# Fitting a minibinder around a tryptophan on a MarR-type protein

A tryptophan on one of the target's helices is the hub of this binding site, with side chains from two binder helices and a loop gathered around it. The target is an HTH marR-type domain-containing protein, and the binder is a 76-residue minibinder. Every structure and binding outcome here comes from computation, and none from experiment.

Target sequence: MESSRYKNAQESPGYLLWQVTTMWQKEIRRVLEPLELTQPQFILLHACVWLNERDTEGNGVTQVQLAQFANVDVNVTSQVLRALEKRELITRKRHLTDTRANIITTTPEGTRLALEGIHLVEAADKVFFDILSDRKDEYMEIMQEFIRHKTDV

Starting binder: MTLDELFLALTYIQFYREAGLSPEEIVDLIAKKFGEEYIDVAKLILEKIDGVDDIDEDFQQEMHNFGEDYLEKQNQ

Predicted structure:
């Protein structure tokens, strides 16, 4: 098969990763559409539920902690949280001891959407990755190796 | 800049756009994260994805061709 100058994209691991990620994100967006959540909104909303359920000491979940947990830039996190707050899916209140910090809590509706969203996302993930069949464990090992690598360039 | 690094930046650009950042905010953030040499390519990427609802296989190939062409011009 003849192609343009750069037909064989398999020569670029970064392009292949982007291509597969784009395909995967398309499926995630599809299942989140009925909930009217973008992927960044879902990621941060679910992270907020997860962290609040595990805040056993009652210290409160701050915006910085949320950004760090979700691996999202702090200023990007702030923008997404404003959108979630406008939809009344989260609330913010001043931290009792650190007056510069806000405590982020999900509302009952925010919690419901996050829990429905994770159910839909996990079902879509299962379908998407089922093509790997008996190689799924190998795929997981390779991906975890990237994650264990230092994040610094 | 390598092709792999260009596509990493593209992934961030797509996420930032979906997060609701303006094109100017995205370009500034990309420049801070990856370096000022990414400013021009970030603007071109944002123009190419503007109004695109479905990044299908044809568009993915178009982005690959764009990336290779952009890098080839950088080497001249």
């Amino acid at each position: 098969m003849e192609s343009s100058r750069y037909k064989n994209a398999q020569e670029s691991p970064g392009y292949l990763l982007w291509q597969v990620t784009t395909m995967w994100q398309k499926e995630i967006r599809r299942v989140l559409e009925p909930l009217e959540l973008t992927q960044p909104q879902f990621i941060l909303l679910h992270a907020c539920v997860w962290l609040n359920e595990r805040d056993t000491e009652g210290n409160g979940v701050t915006q910085v902690q949320l950004a760090q947990f979700a691996n999202v830039d702090v200023n990007v996190t702030s923008q997404v949280l404003r959108a979630l707050e406008k939809r009344e899916l989260i609330t913010r209140k001043r931290h009792l001891t650190d007056t510069r910090a806000n405590i982020i809590t999900t509302t009952p509706e925010g919690t419901r959407l996050a829990l429905e969203g994770i159910h839909l996302v996990e079902a879509a993930d299962k379908v998407f990755f089922d093509i790997l069949s008996d190689r799924k464990d190998e795929y997981m090992e390779i991906m975890q190796e990237f994650i264990r690598h230092k994040t610094d360039v | 800049m390598t092709l792999d690094e260009l596509f990493l930046a593209l992934t961030y650009i797509q996420f930032y756009r979906e997060a609701g950042l303006s094109p100017e905010e995205i370009v500034d953030l990309i420049a801070k994260k990856f370096g000022e040499e990414y400013i021009d390519v970030a603007k071109l990427i944002l123009e190419k994805i503007d109004g695109v609802d479905d990044i299908d296989e044809d568009f993915q190939q178009e982005m690959h061709n764009f990336g290779e062409d952009y890098l080839e011009k950088q080497n001249q």

The tryptophan is the target's W18. Binder helix 1 runs past it, from the target's G14 to a hydrophobic patch around P40, while binder helix 4 lies by the target's Y15 and R5. Each trial makes one mutation in the reference, the best binder so far.

## Helix 4 and the patch around the target's P40

Trial 1 changes H to F at position 64, and predicted affinity stays about the same. On helix 4, the histidine rests against the target's A9 and Y15. Phenylalanine keeps both and also reaches N8, so either ring seems to serve. The starting design remains the reference.

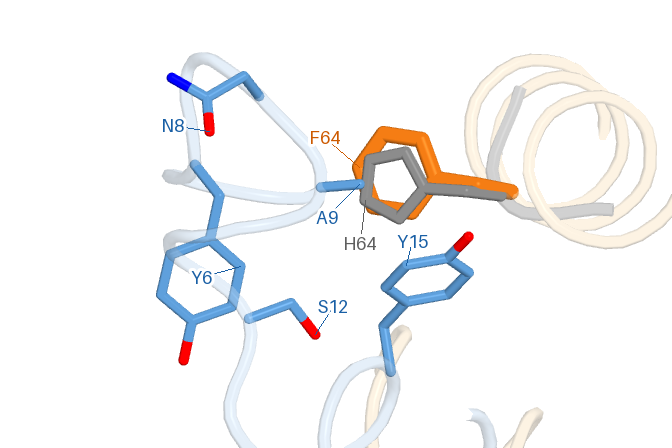
H to F at position 64, with the old side chain in gray, the new one in orange and target residues, including N8, A9 and Y15, in blue. Throughout, dashed lines are the polar contacts of just the one model drawn; some don't hold up in repeat predictions, and the text doesn't count them.

In trial 2, F to M at position 15 is predicted to impair binding severely. The phenylalanine on helix 1 nestles among the target's P40, I43 and V72, whereas methionine only grazes P40 and V76. The target's D73 also loses its hydrogen bond with binder Y16 and its salt bridge with binder K33. The rigid ring probably fills this patch, and steadies its polar neighbours, in a way a flexible chain cannot.

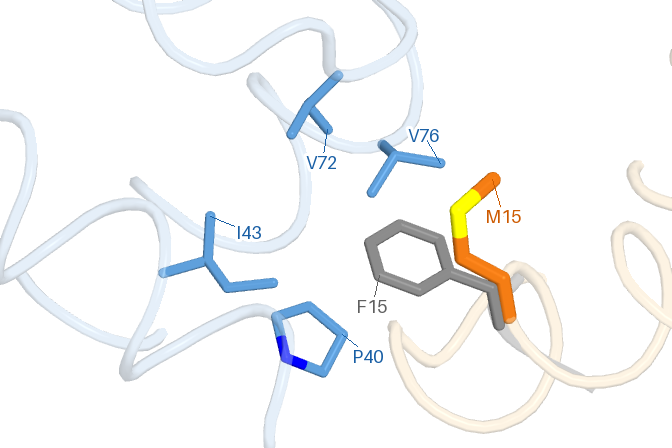
F to M at position 15, beside the target's P40, I43, V72 and V76.

Trial 3, N to D at position 65, leaves predicted affinity essentially unchanged. Neither side chain keeps up a contact with the target from this spot on helix 4, so the new negative charge has no evident partner there.

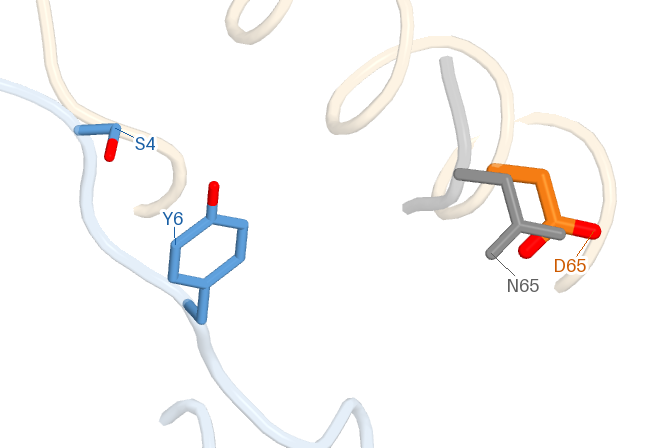
N to D at position 65, with the target's S4 and Y6.

With G to I at position 20 in trial 4, predicted affinity is far lower. The glycine sits in the loop after helix 1 and just brushes the target's Q79. The variant cannot be placed reliably on the target, so its contacts are unknown. One possibility is that the turn needs a backbone shape that glycine adopts easily and bulky, branched isoleucine resists.

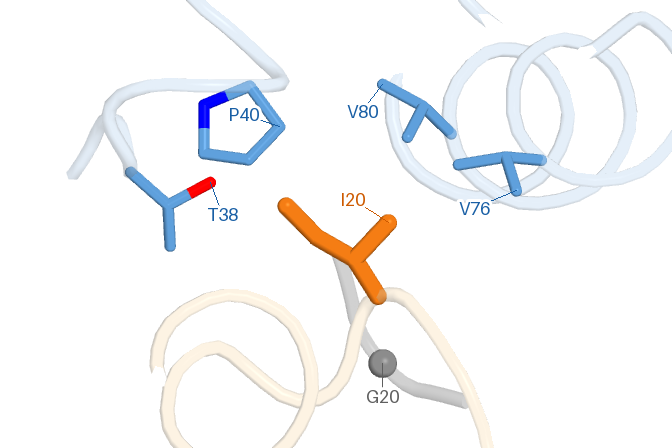
G to I at position 20, overlaid on the earlier design's pose near the target's T38, P40, V76 and V80.

## Along helix 1 and behind the interface

Trial 5 swaps F to I at position 7 and is predicted to impair binding. The phenylalanine lies against the target's Y15 and W18, but isoleucine reaches only W18. Binder D4 also loses its hold on the target's S12 and G14. New hydrogen bonds, from binder E57 to target Q19 and from binder Q60 to target T22, apparently do not make up the difference.

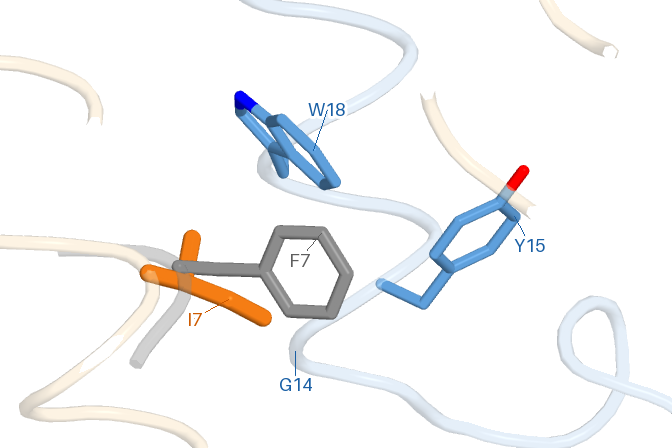
F to I at position 7, facing the target's G14, Y15 and W18.

Trial 6 swaps I to L at position 49, and predicted affinity is higher. Neither residue, on helix 3, has a lasting contact with the target. The only gain is a hydrogen bond from the backbone of binder I55 to the target's K26. Leucine may settle the binder's own fold differently, but the contacts do not establish a cause. L49 is carried forward in the new reference.

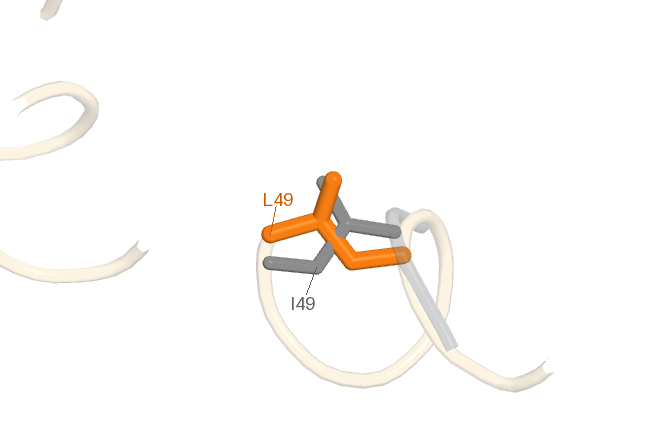
I to L at position 49, with no target residue close enough to draw.

E to N at position 18, in trial 7, makes little difference to predicted affinity. The glutamate on helix 1 forms a salt bridge with the target's R29, hydrogen-bonds to the backbone of Q39 and lies against R29, T38 and P40. The shorter, neutral asparagine retains only P40. Those polar bonds may be worth little overall, since charged groups must shed water to form them. The reference keeps E18.

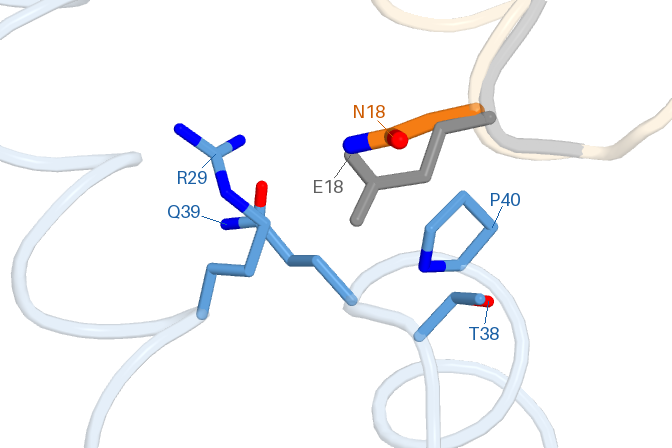
E to N at position 18, near the target's R29, T38, Q39 and P40.

In trial 8, D to P at position 4 lowers predicted affinity. Near the start of helix 1, aspartate hydrogen-bonds to the target's S12 and the backbone of G14. Proline still touches G14, but its side chain cannot form those bonds, which likely contributes to the drop. Farther off, binder I55 leaves the target's W18, and binder Q60 trades hydrogen bonds with target Y15 and Q19 for simple contact with Q19 and T22.

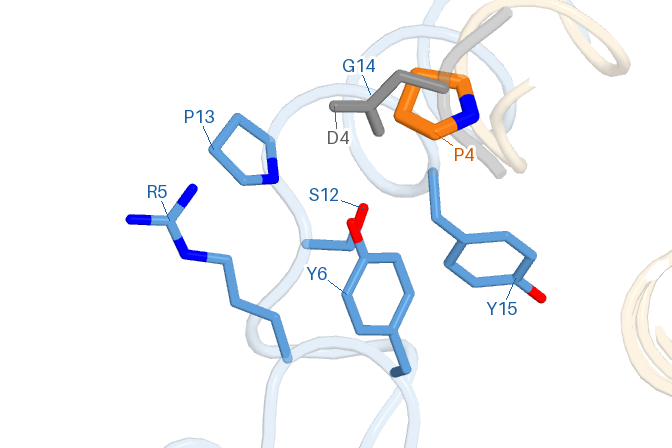
D to P at position 4, with target residues including S12, P13, G14 and Y15.

## Around the target's W18

Trial 9 makes the mutation I to V at position 55, and predicted affinity holds level. From the loop before helix 4, the smaller valine still meets the target's W18 and T22. The backbone hydrogen bond to target K26 disappears at no clear cost, which casts doubt on it as the explanation for trial 6. The reference retains I55.

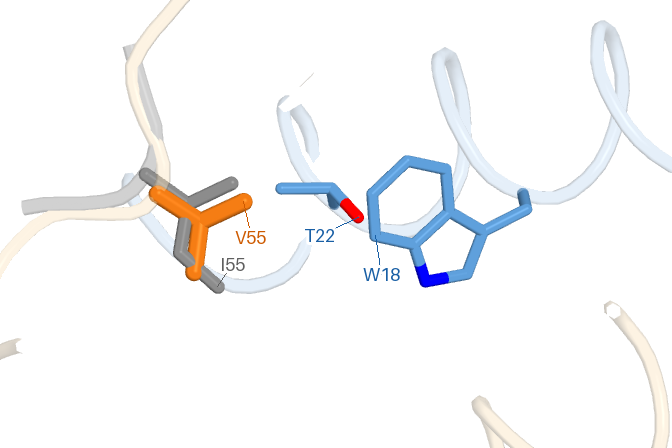
I to V at position 55, next to the target's W18 and T22.

T to I at position 11, in trial 10, is predicted to improve binding. Threonine hardly reaches the target's W18, while isoleucine fits against L17, W18 and T21. One helical turn away, binder F7 also gains contact with the target's G14. Replacing a small polar side chain with a larger hydrocarbon plausibly buries more of this mostly nonpolar surface. I11 joins L49 in the reference.

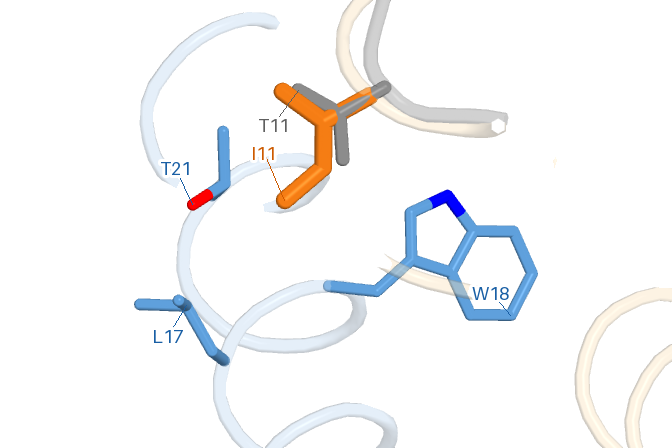
T to I at position 11, alongside the target's L17, W18 and T21.

Trial 11 changes F to A at position 7, and predicted affinity is much lower. In this reference the ring spans the target's G14, Y15 and W18, whereas alanine's methyl group touches only G14. Binder Q60 also loses its hydrogen bonds to target Y15 and Q19. Pulling back from both aromatic residues is the likely reason for so large a loss.

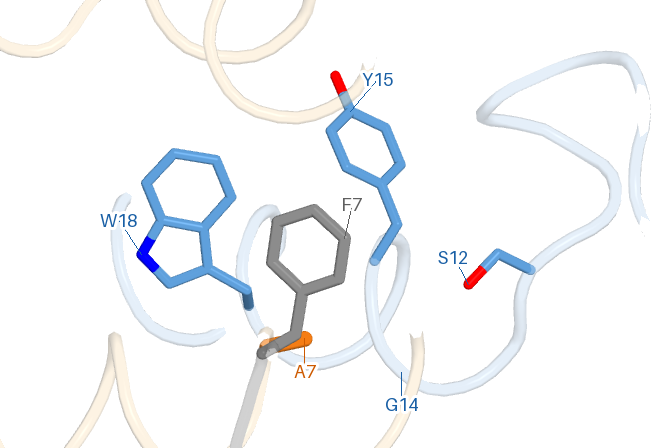
F to A at position 7, with the target's S12, G14, Y15 and W18.

In trial 12, F to M at position 7 is predicted to impair binding. Methionine reaches the target's G14, Y15 and W18 just as phenylalanine does, though binder Q60 now touches Y15 without its backbone hydrogen bond. Taken with isoleucine and alanine, this suggests that hydrophobic bulk does part of the job and that a flat ring suits these aromatic neighbours better. F7 stays.

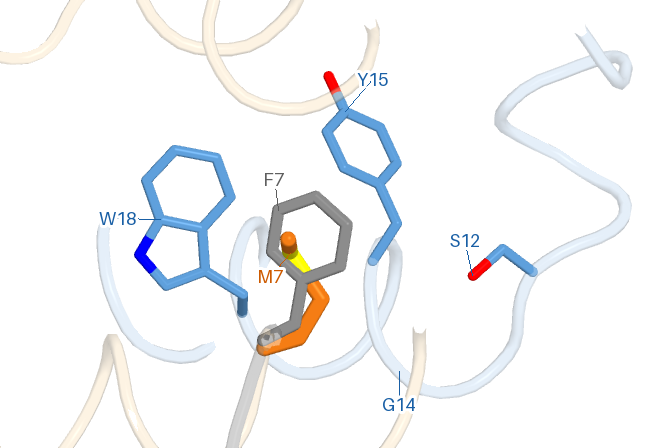
F to M at position 7, among the target's S12, G14, Y15 and W18.

## The start of helix 4 and the edge of the tryptophan site

Trial 13, E to L at position 57, has no clear effect on predicted affinity. The glutamate leans against the target's R5, while leucine gives that up and only skims Q19. The R5 contact seems dispensable, and leucine finds little surface to bury.

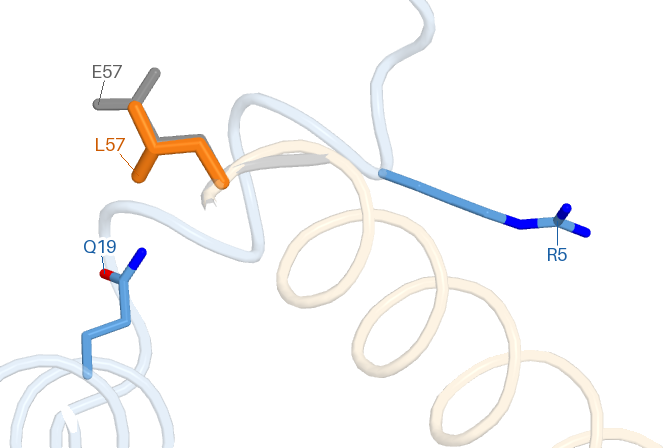
E to L at position 57, with the target's R5 and Q19.

After L to M at position 10 in trial 14, predicted affinity is much the same. Both side chains reach from helix 1 to the target's W18. They are similar in size and both nonpolar, which may be why either one fits.

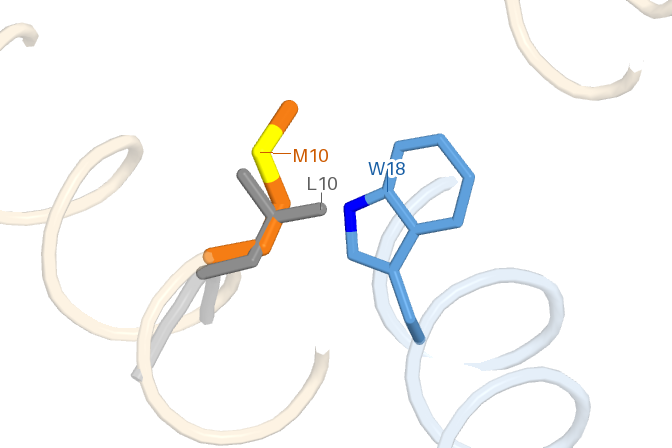
L to M at position 10, beside the target's W18.

Trial 15 turns Q to R at position 61 and is predicted neither to improve nor to impair binding. Glutamine makes glancing contact with the target's R5 and Y15, and arginine with Y15 alone. The added positive charge forms no salt bridge with the target.

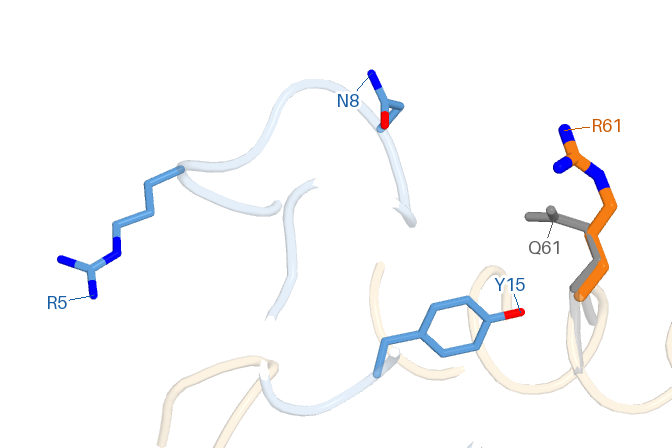
Q to R at position 61, near the target's R5, N8 and Y15.

In trial 16, D to E at position 58 leaves predicted affinity about where it was. The mutation keeps the charge and lengthens the side chain by one carbon, and neither version steadily engages the target.

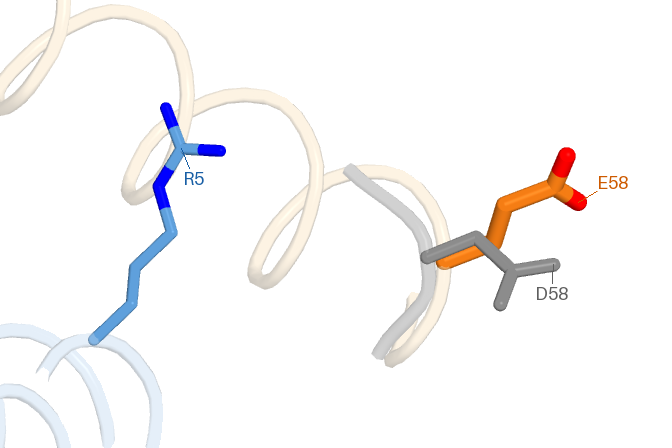
D to E at position 58, with the target's R5.

## The interface as a whole

The best design carries two mutations, I to L at position 49 and T to I at position 11. Its predicted affinity is far higher than that of the starting design, and its interface is modelled with confidence.

Final binder: MTLDELFLALIYIQFYREAGLSPEEIVDLIAKKFGEEYIDVAKLILEKLDGVDDIDEDFQQEMHNFGEDYLEKQNQ

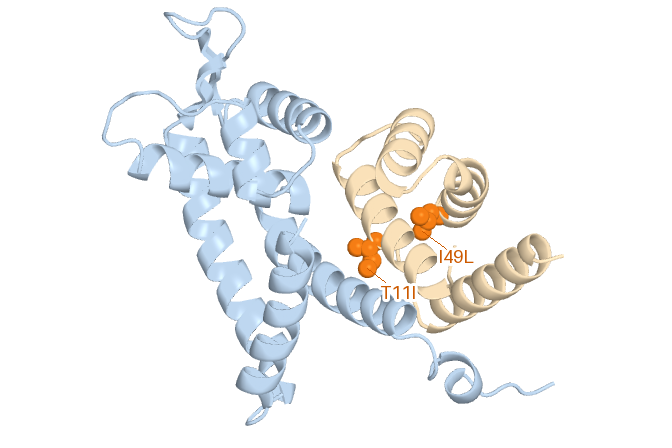
The whole final complex, with the target in pale blue, the binder in pale orange and the changed side chains, L49 and I11, as orange spheres.

The predictions favor a binder whose helix 1 covers the target's nonpolar surfaces closely. That means phenylalanine at position 7 against the target's Y15 and W18, isoleucine at 11 against L17, W18 and T21, and phenylalanine at 15 among P40, I43 and V72. They also favor a hydrogen-bonding aspartate over proline at binder position 4, glycine over isoleucine in the loop at 20 and, for unclear reasons, leucine over isoleucine at 49.

Binder positions 10 and 55 accept the similar hydrophobic side chains tried, and the mutations at 18, 57, 58, 61, 64 and 65 hardly move predicted affinity. The changes to avoid, by these predictions, are replacing the rings at 7 and 15 with smaller or more flexible side chains, putting proline at 4 and adding branched bulk at 20.